# Designing a minibinder against thiamine-phosphate synthase

This site on *Johnsonella ignava* thiamine-phosphate synthase poses a problem of mixed chemistry: hydrophobic strand residues lie beside loops bearing acidic side chains and backbone polar groups. A binder has to cover the former without leaving the latter short of hydrogen-bond partners. All structures and binding effects here are model predictions, not experimental findings.

Target sequence: MIFKKGMIYAIADISGNEDECCSEYKENFFYKVEEALKGGTEIIQLRYKSPYSQELLYEYAMKLCELTHRYSAMFIVNDYVELAKKTGADGVHIGQEDIKKTGIVYTRNSLHDGAVIGVTAKTVSDAKKARQLGADYIGSGAIFKTDTKADAQSMDIDELKDICTQLDIPVFAIGGIDISNVNRLKGVPITGIAVSRGIFAAKDIRLQVLKLKEAMLKL

Starting binder, 91 residues: SPPPWNLNIESEEDYERLNPFVLNYMFGVIARYLRENGYAVDREHLSDEDIRRLVRRLSAVGFVLDERRVRLLYRVYLRHVRAEQRRRRGR

This is the structural model for those sequences.
């Protein structure tokens, strides 16, 4: 296993606030993602909350794949395996509802050789099951309260620590993480953090990523 | 076909500086090639034809690397495989 600690995994949402077909929205979205990549972000995930036309999601995914590869970063699609297959995305992140064997096997068979499968797990038991079924990394959270997820309950940081110590694959902490609270993960042997609003709501996104990477060095 | 990766590789150390997920992706392509050809995971030497086949496989997922750069990659791959083998023995 060759993973360095202190990795930044940025989750770019296309949901909620504006007409995602609008050219101004698209330009701003890709500008923000590029700024996060310039700051040294290693992984970009495309995430969406509501059904959109497949053509719209395809357009975003194709542009993100091109953009992330320009910065030698990984492009991950949330949940939608067929979108990842059609765009040639580097991997897919799937939730606990999709952790069943048929979900992971189907996902693996739909992706190109070497593609990455990430799985959400909130307990050691679920993380071990995901690993046994072929997960390449674990996303674990929500660690802190967040408005981006409708989950009102925070995950126990001690459970996150147990997942990290008992698994031999990368673990990313997720949920409500920003520059004000990342230091509370000191002593937890995570590979990195997965962040959405803590990066993309910042005034200077590139600088925000740099600050988060510096904070990760102090953990 | 996936968009090309912007890699700036001139040496083995340049591979070591890559995003570790990207480097591990390339290792996965190599490992699968070795397995499919019945080779050991730590096979010492690859023929010129093996290198040419790896160039094509890496290109198919957007890693556009010439034979020289693939030979460098294979040395890096072997170093990582052997380090992993040592960690398993030396625990």
């Amino acid at each position: 296993m060759i993973f360095k600690k202190g990795m930044i995994y940025a989750i770019a949402d296309i949901s909620g606030n504006e007409d995602e077909c609008c050219s101004e929205y698209k330009e701003n979205f890709f500008y923000k993602v590029e700024e996060a990549l310039k700051g040294g972000t290693e992984i970009i995930q495309l995430r969406y909350k509501s059904p959109y036309s497949q053509e719209l999601l395809y357009e975003y995914a194709m542009k993100l794949c091109e953009l992330t590869h320009r910065y030698s970063a990984m492009f991950i699609v949330n949940d939608y395996v067929e979108l990842a297959k059609k765009t040639g995305a580097d991997g897919v992140h799937i939730g606990q509802e999709d952790i069943k064997k048929t979900g992971i096997v189907y996902t693996r068979n739909s992706l190109h050789d070497g593609a990455v499968i990430g799985v959400t797990a909130k307990t050691v038991s679920d993380a071990k099951k995901a690993r046994q079924l072929g997960a390449d990394y674990i996303g674990s959270g929500a660690i802190f309260k967040t408005d981006t997820k409708a989950d009102a309950q925070s995950m126990d940081i001690d459970e996150l620590k147990d997942i990290c110590t008992q698994l031999d694959i990368p673990v990313f902490a997720i949920g409500g993480i920003d520059i004000s609270n990342v230091n509370r993960l000191k002593g937890v042997p995570i590979t990195g953090i997965a962040v959405s609003r803590g990066i993309f709501a910042a005034k200077d996104i590139r600088l925000q990523v740099l600050k988060l990477k510096e904070a990760m060095l102090k953990l | 076909s996936p968009p090309p990766w912007n890699l700036n590789i001139e040496s083995e150390e340049d591979y070591e500086r890559l995003n570790p997920f990207v480097l591990n992706y390339m290792f996965g392509v190599i490992a699968r090639y070795l397995r499919e050809n019945g080779y050991a995971v730590d096979r010492e030497h690859l023929s010129d034809e093996d290198i040419r086949r790896l160039v094509r496989r890496l290109s198919a997922v957007g890693f556009v690397l010439d034979e020289r750069r693939v030979r460098l990659l294979y040395r890096v791959y072997l170093r990582h495989v052997r380090a992993e083998q040592r960690r398993r023995r030396g625990r």

Every change is in the binder, and target residues are labelled as such. Each mutant is made from the incumbent, the best design so far, and compared with it.

## The N-terminal loop and its surroundings

P3S+W5S makes predicted binding much weaker. P3 sat against target C65 and E66, while W5 covered target H69, S72, A73, M74 and D90. The mutant has no reliable docked arrangement, plausibly because serines offer neither proline's rigidity nor tryptophan's broad surface.

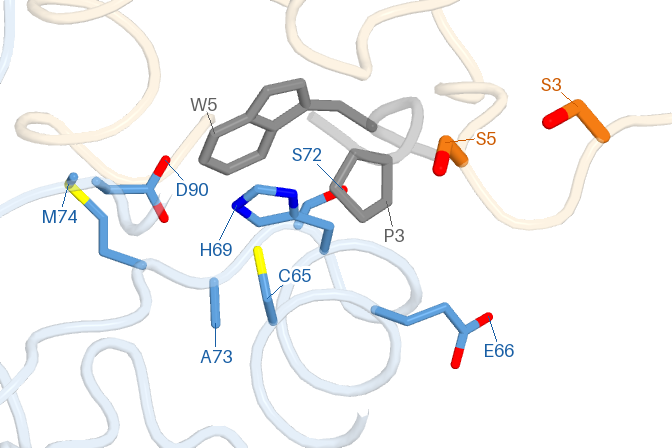
P3S+W5S near target C65, E66, H69, M74 and D90, with old side chains gray, new ones orange and target residues blue. Here and below, any dashes link polar atoms that lie close in one sampled model; the text counts only contacts that most of the models share.

The L7R+R17E mutant is predicted to lose much of its affinity. Loop residue L7 only grazed target S72, and R17 in helix 1 only grazed target K4. Such faint contacts do not explain why docking becomes uncertain.

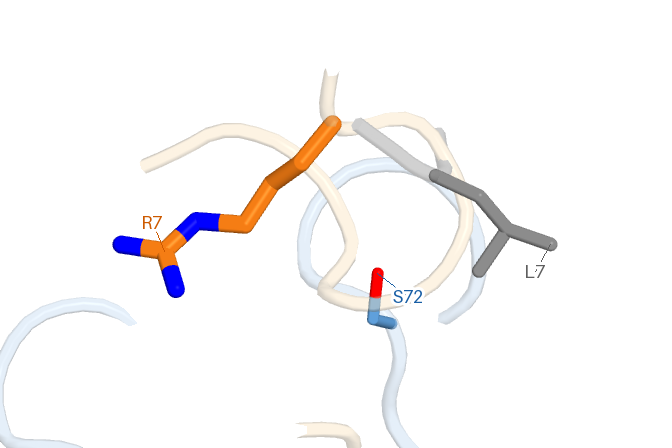
L7R beside target S72, overlaid on the earlier design's pose.

## Helix 2 and the flanking contacts

Note that N24L+Y25R is expected to strengthen the complex. In helix 2, L24 packs against target I2 and F3, where asparagine hardly reached. R25 gives up tyrosine's packing on target M74 but keeps a hydrogen bond to target H112 and forms a salt bridge with target D90. Binder E36 also no longer sits near the like-charged target D113. Both changes suit their surroundings, so either could be responsible, and both are carried forward.

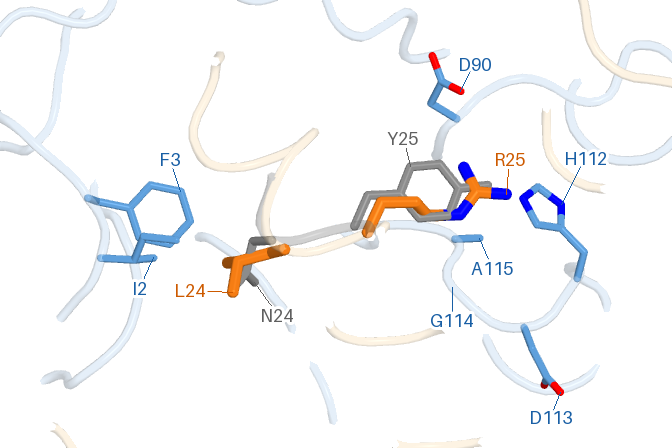
N24L+Y25R with target I2, F3, D90, H112 and G114.

The model's output for P3L+P20V+F27H is severely impaired binding. P3 held the loop against the target helix, P20 in helix 2 rested on target F3 and M7, and F27 brushed target I2. No convincing complex remains, perhaps because the prolines also shape the backbone.

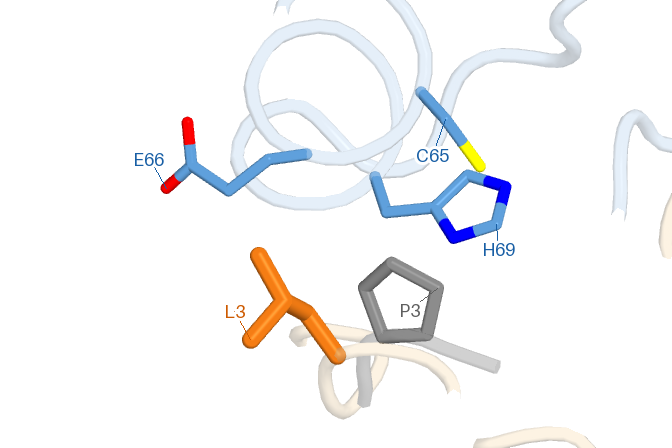
P3L beside target C65, E66 and H69.

Against the incumbent, the predicted outcome for F21Q+R25Q is a large loss. F21 in helix 2 filled a hydrophobic patch including target M7, I43, M74, Y137 and F172. Glutamine brings a polar amide to that patch and cannot replace R25's salt bridge, either of which could explain the lack of a dependable pose.

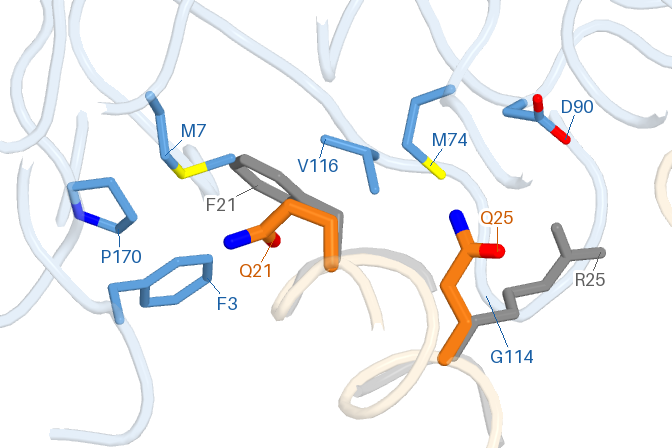
F21Q+R25Q with target F3, M7, M74 and D90, overlaid on the earlier design's pose.

For N6K+N19T, computed binding strength shrinks sharply. Loop residues N6 and N19 hydrogen-bonded to the backbone of target R70 and E42, respectively. The model cannot place the mutant with confidence, suggesting that at least one amide's reach and geometry matter.

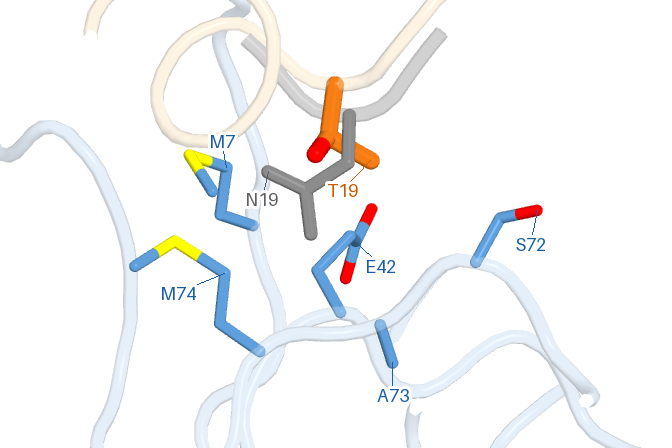
N19T near target M7, E42, S72 and M74.

P4T+H80Y+R87F makes modelled binding far weaker. Loop position 4 still skims target H69. In helix 4, Y80 packs on target I2 as histidine did, and F87 loses a marginal contact with target M1. Binder R88 now approaches target R131, a possible repulsion, but these small shifts hardly explain the drop.

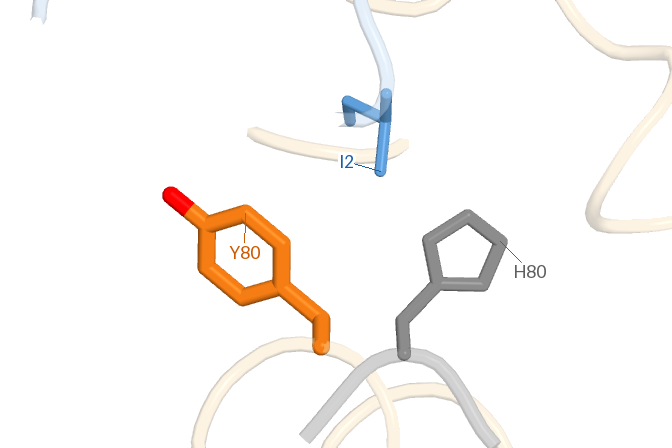
H80Y beside target I2.

The L23I+R25D+H80E mutant is expected to lose a great deal of affinity. L23 in helix 2 and H80 both packed on target I2, and R25 paired with target D90. No trustworthy pose emerges. Aspartate facing D90 is an obvious suspect, as is glutamate beside the hydrophobic I2.

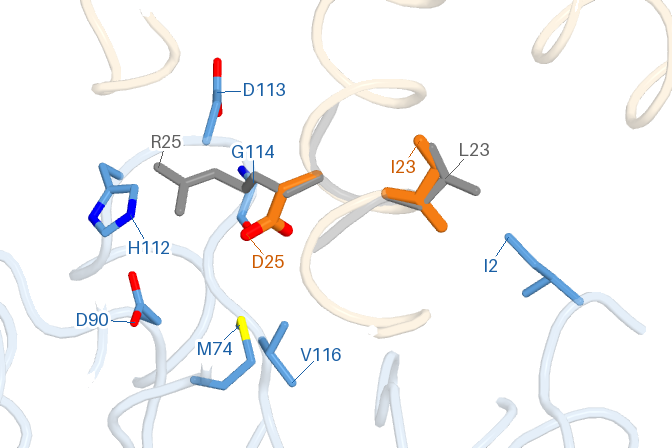
L23I+R25D with target I2, D90, H112 and D113, overlaid on the earlier design's pose.

P20A+L23Y+E84D is expected to weaken the complex greatly. A20 keeps target F3 but loses M7, and Y23 leaves target I2. In helix 4, D84 gains a hydrogen bond to the backbone of target M1 but lies near the acidic target D168. Thinner packing and repulsion may both contribute.

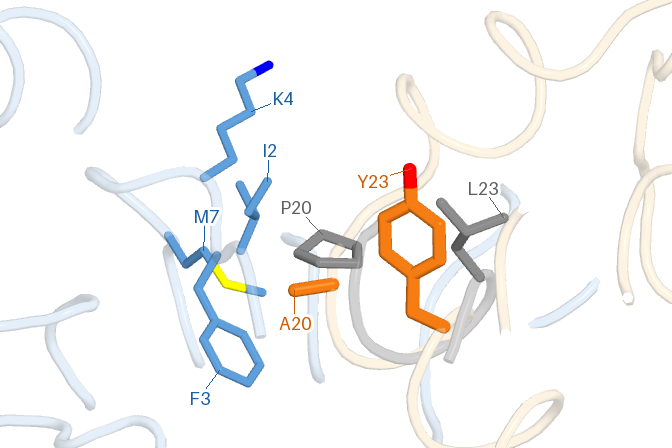
P20A+L23Y with target I2, F3, K4 and M7.

For R25T+F27Y+R32Q, the model returns badly impaired binding. Helix 2 loses the arginines that paired with target D90 and D113, while F27 had only brushed target I2. The docking is unresolved, consistent with these acidic loops favoring positive partners.

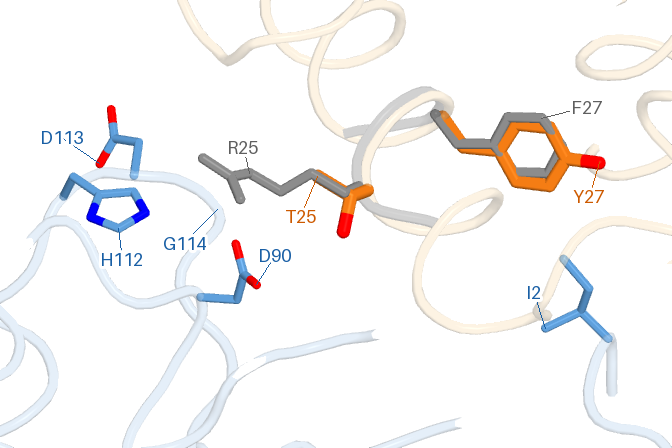
R25T+F27Y with target I2, D90 and D113, overlaid on the earlier design's pose.

Relative to the incumbent, W5K+P20L is a heavy predicted loss. Lysine lacks the flat ring that lay across target H69 and M74, and leucine replaces the compact proline against target F3 and M7. With no credible pose, the two effects cannot be separated.

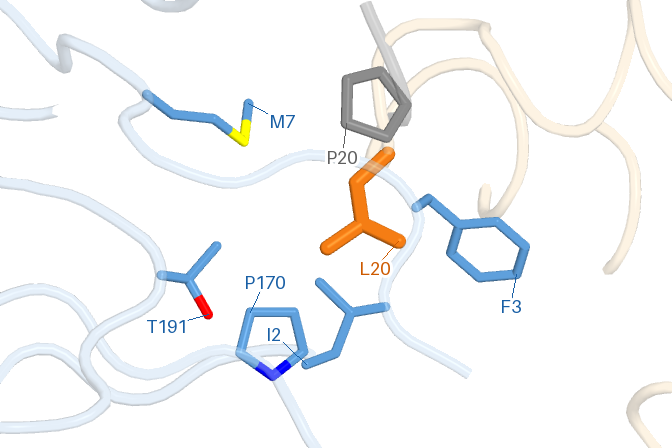
P20L near target I2, F3, M7 and P170.

For L23Q+L24M, predicted binding strength persists at about the same level. Q23 lets go of target I2, while M24 shifts from target I2 and F3 to V116 and D136. This edge of helix 2 seems adaptable, though the incumbent stays.

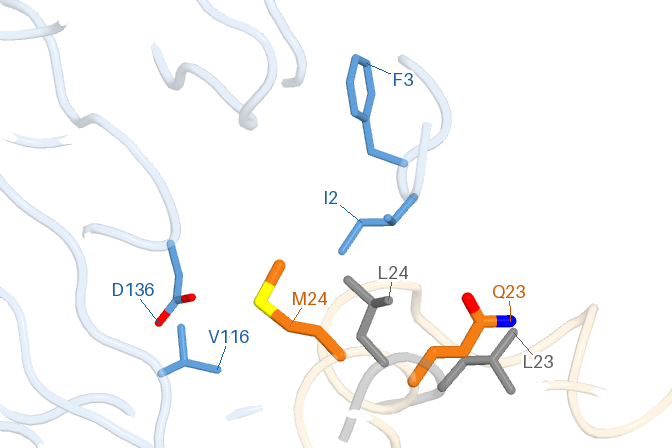
L23Q+L24M with target I2, F3, V116 and D136.

## The strand patch and the acidic loops

W5Y+F21M+G28N makes predicted binding stronger. Y5 covers less than tryptophan but hydrogen-bonds to target H69 and D90. M21 also covers less than its predecessor, yet retains target M7, I43, M74 and Y137. In helix 2, where glycine made no lasting contact, N28 hydrogen-bonds to target D136 and the backbone of G114. The polar gains may outweigh the lost packing, though no change is isolated. This mutant becomes the incumbent.

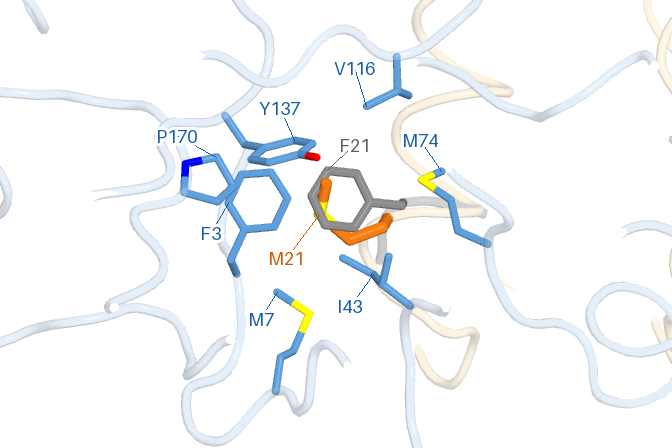
F21M among target F3, M7, I43, M74 and Y137.

The Y5R+V22F+L23V mutant is predicted to shed much of that affinity. R5 keeps a hydrogen bond to target H69 and forms a salt bridge with D90, but loses the ring's packing. In helix 2, F22 spreads from target A73 onto S72 and M74, and V23 loses target M1. Binder P3 also comes away from the target helix, so the new contacts may come at the cost of seating the loop.

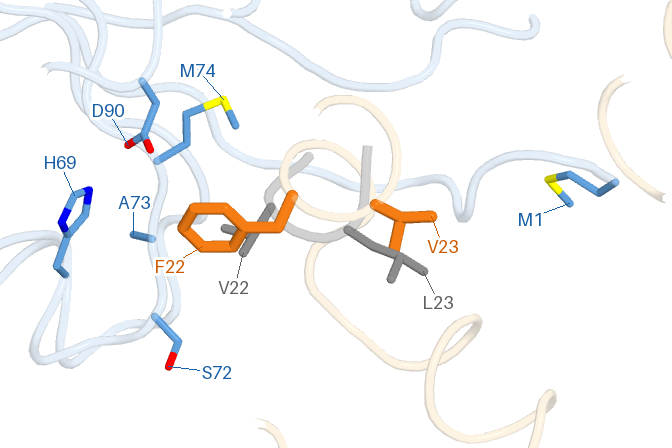
V22F+L23V with target M1, S72, A73 and M74.

## Helices 3 and 4 at the rim

L23M+R57Y+V61A is expected to weaken the complex. In helix 3, tyrosine gives up R57's salt bridge with target D113, and alanine loses V61's packing on the same residue. M23 loses target M1, and binder V29 also leaves D113. A looser hold on that acidic loop is a likely cause.

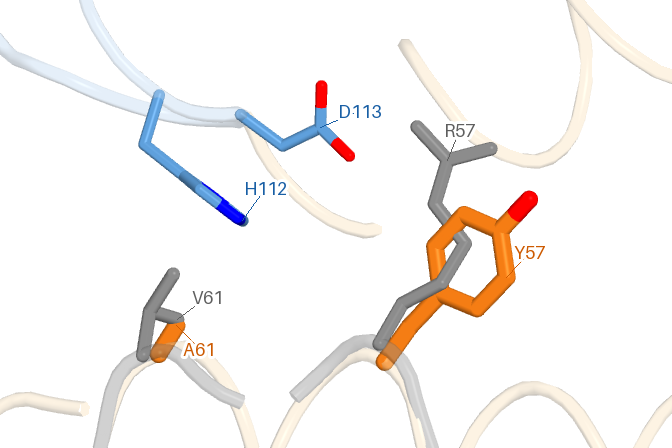
R57Y+V61A near target H112 and D113.

Model output for L23F+E84R+R88M shows essentially unaltered binding. F23 loses target M1. In helix 4, R84 gives up glutamate's hydrogen bond to that residue's backbone and takes over both R88's salt bridge with target D168 and its proximity to target R131, while M88 makes no steady contact. The positive charge has effectively moved one turn, and the incumbent stays.

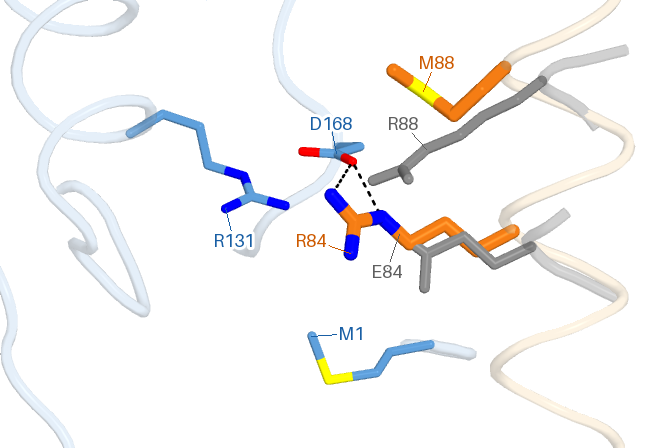
E84R+R88M with target M1, R131 and D168.

## What the site wants

The best design overall carries W5Y+F21M+N24L+Y25R+G28N. It is predicted to bind far better than the start, with a confidently modelled interface.

Final binder: SPPPYNLNIESEEDYERLNPMVLLRMFNVIARYLRENGYAVDREHLSDEDIRRLVRRLSAVGFVLDERRVRLLYRVYLRHVRAEQRRRRGR

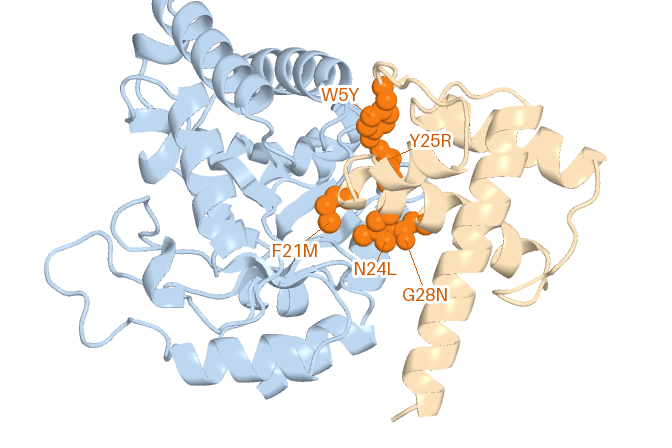
The final complex, with the target pale blue, the binder pale orange and side chains that differ from the start as orange spheres.

Because changes always came in groups, individual preferences are inferences. The predictions favor P3 and an aromatic residue at binder position 5, with tyrosine able to hydrogen-bond to target H69 and D90. They favor keeping N6 and N19 for the target backbone, and P20 followed by a hydrophobic residue such as M21 for the patch around target M7 and M74.

The acidic target residues appear best served by R25 at D90, N28 at D136, and R57 with V61 at D113. Position 24 accommodates leucine or methionine, position 23 looks permissive, and the arginine facing target D168 can apparently sit at 84 or 88.

The predictions argue against replacing P3 or P20, removing the ring at 5, making 21 polar, or putting a short neutral or acidic side chain at 25.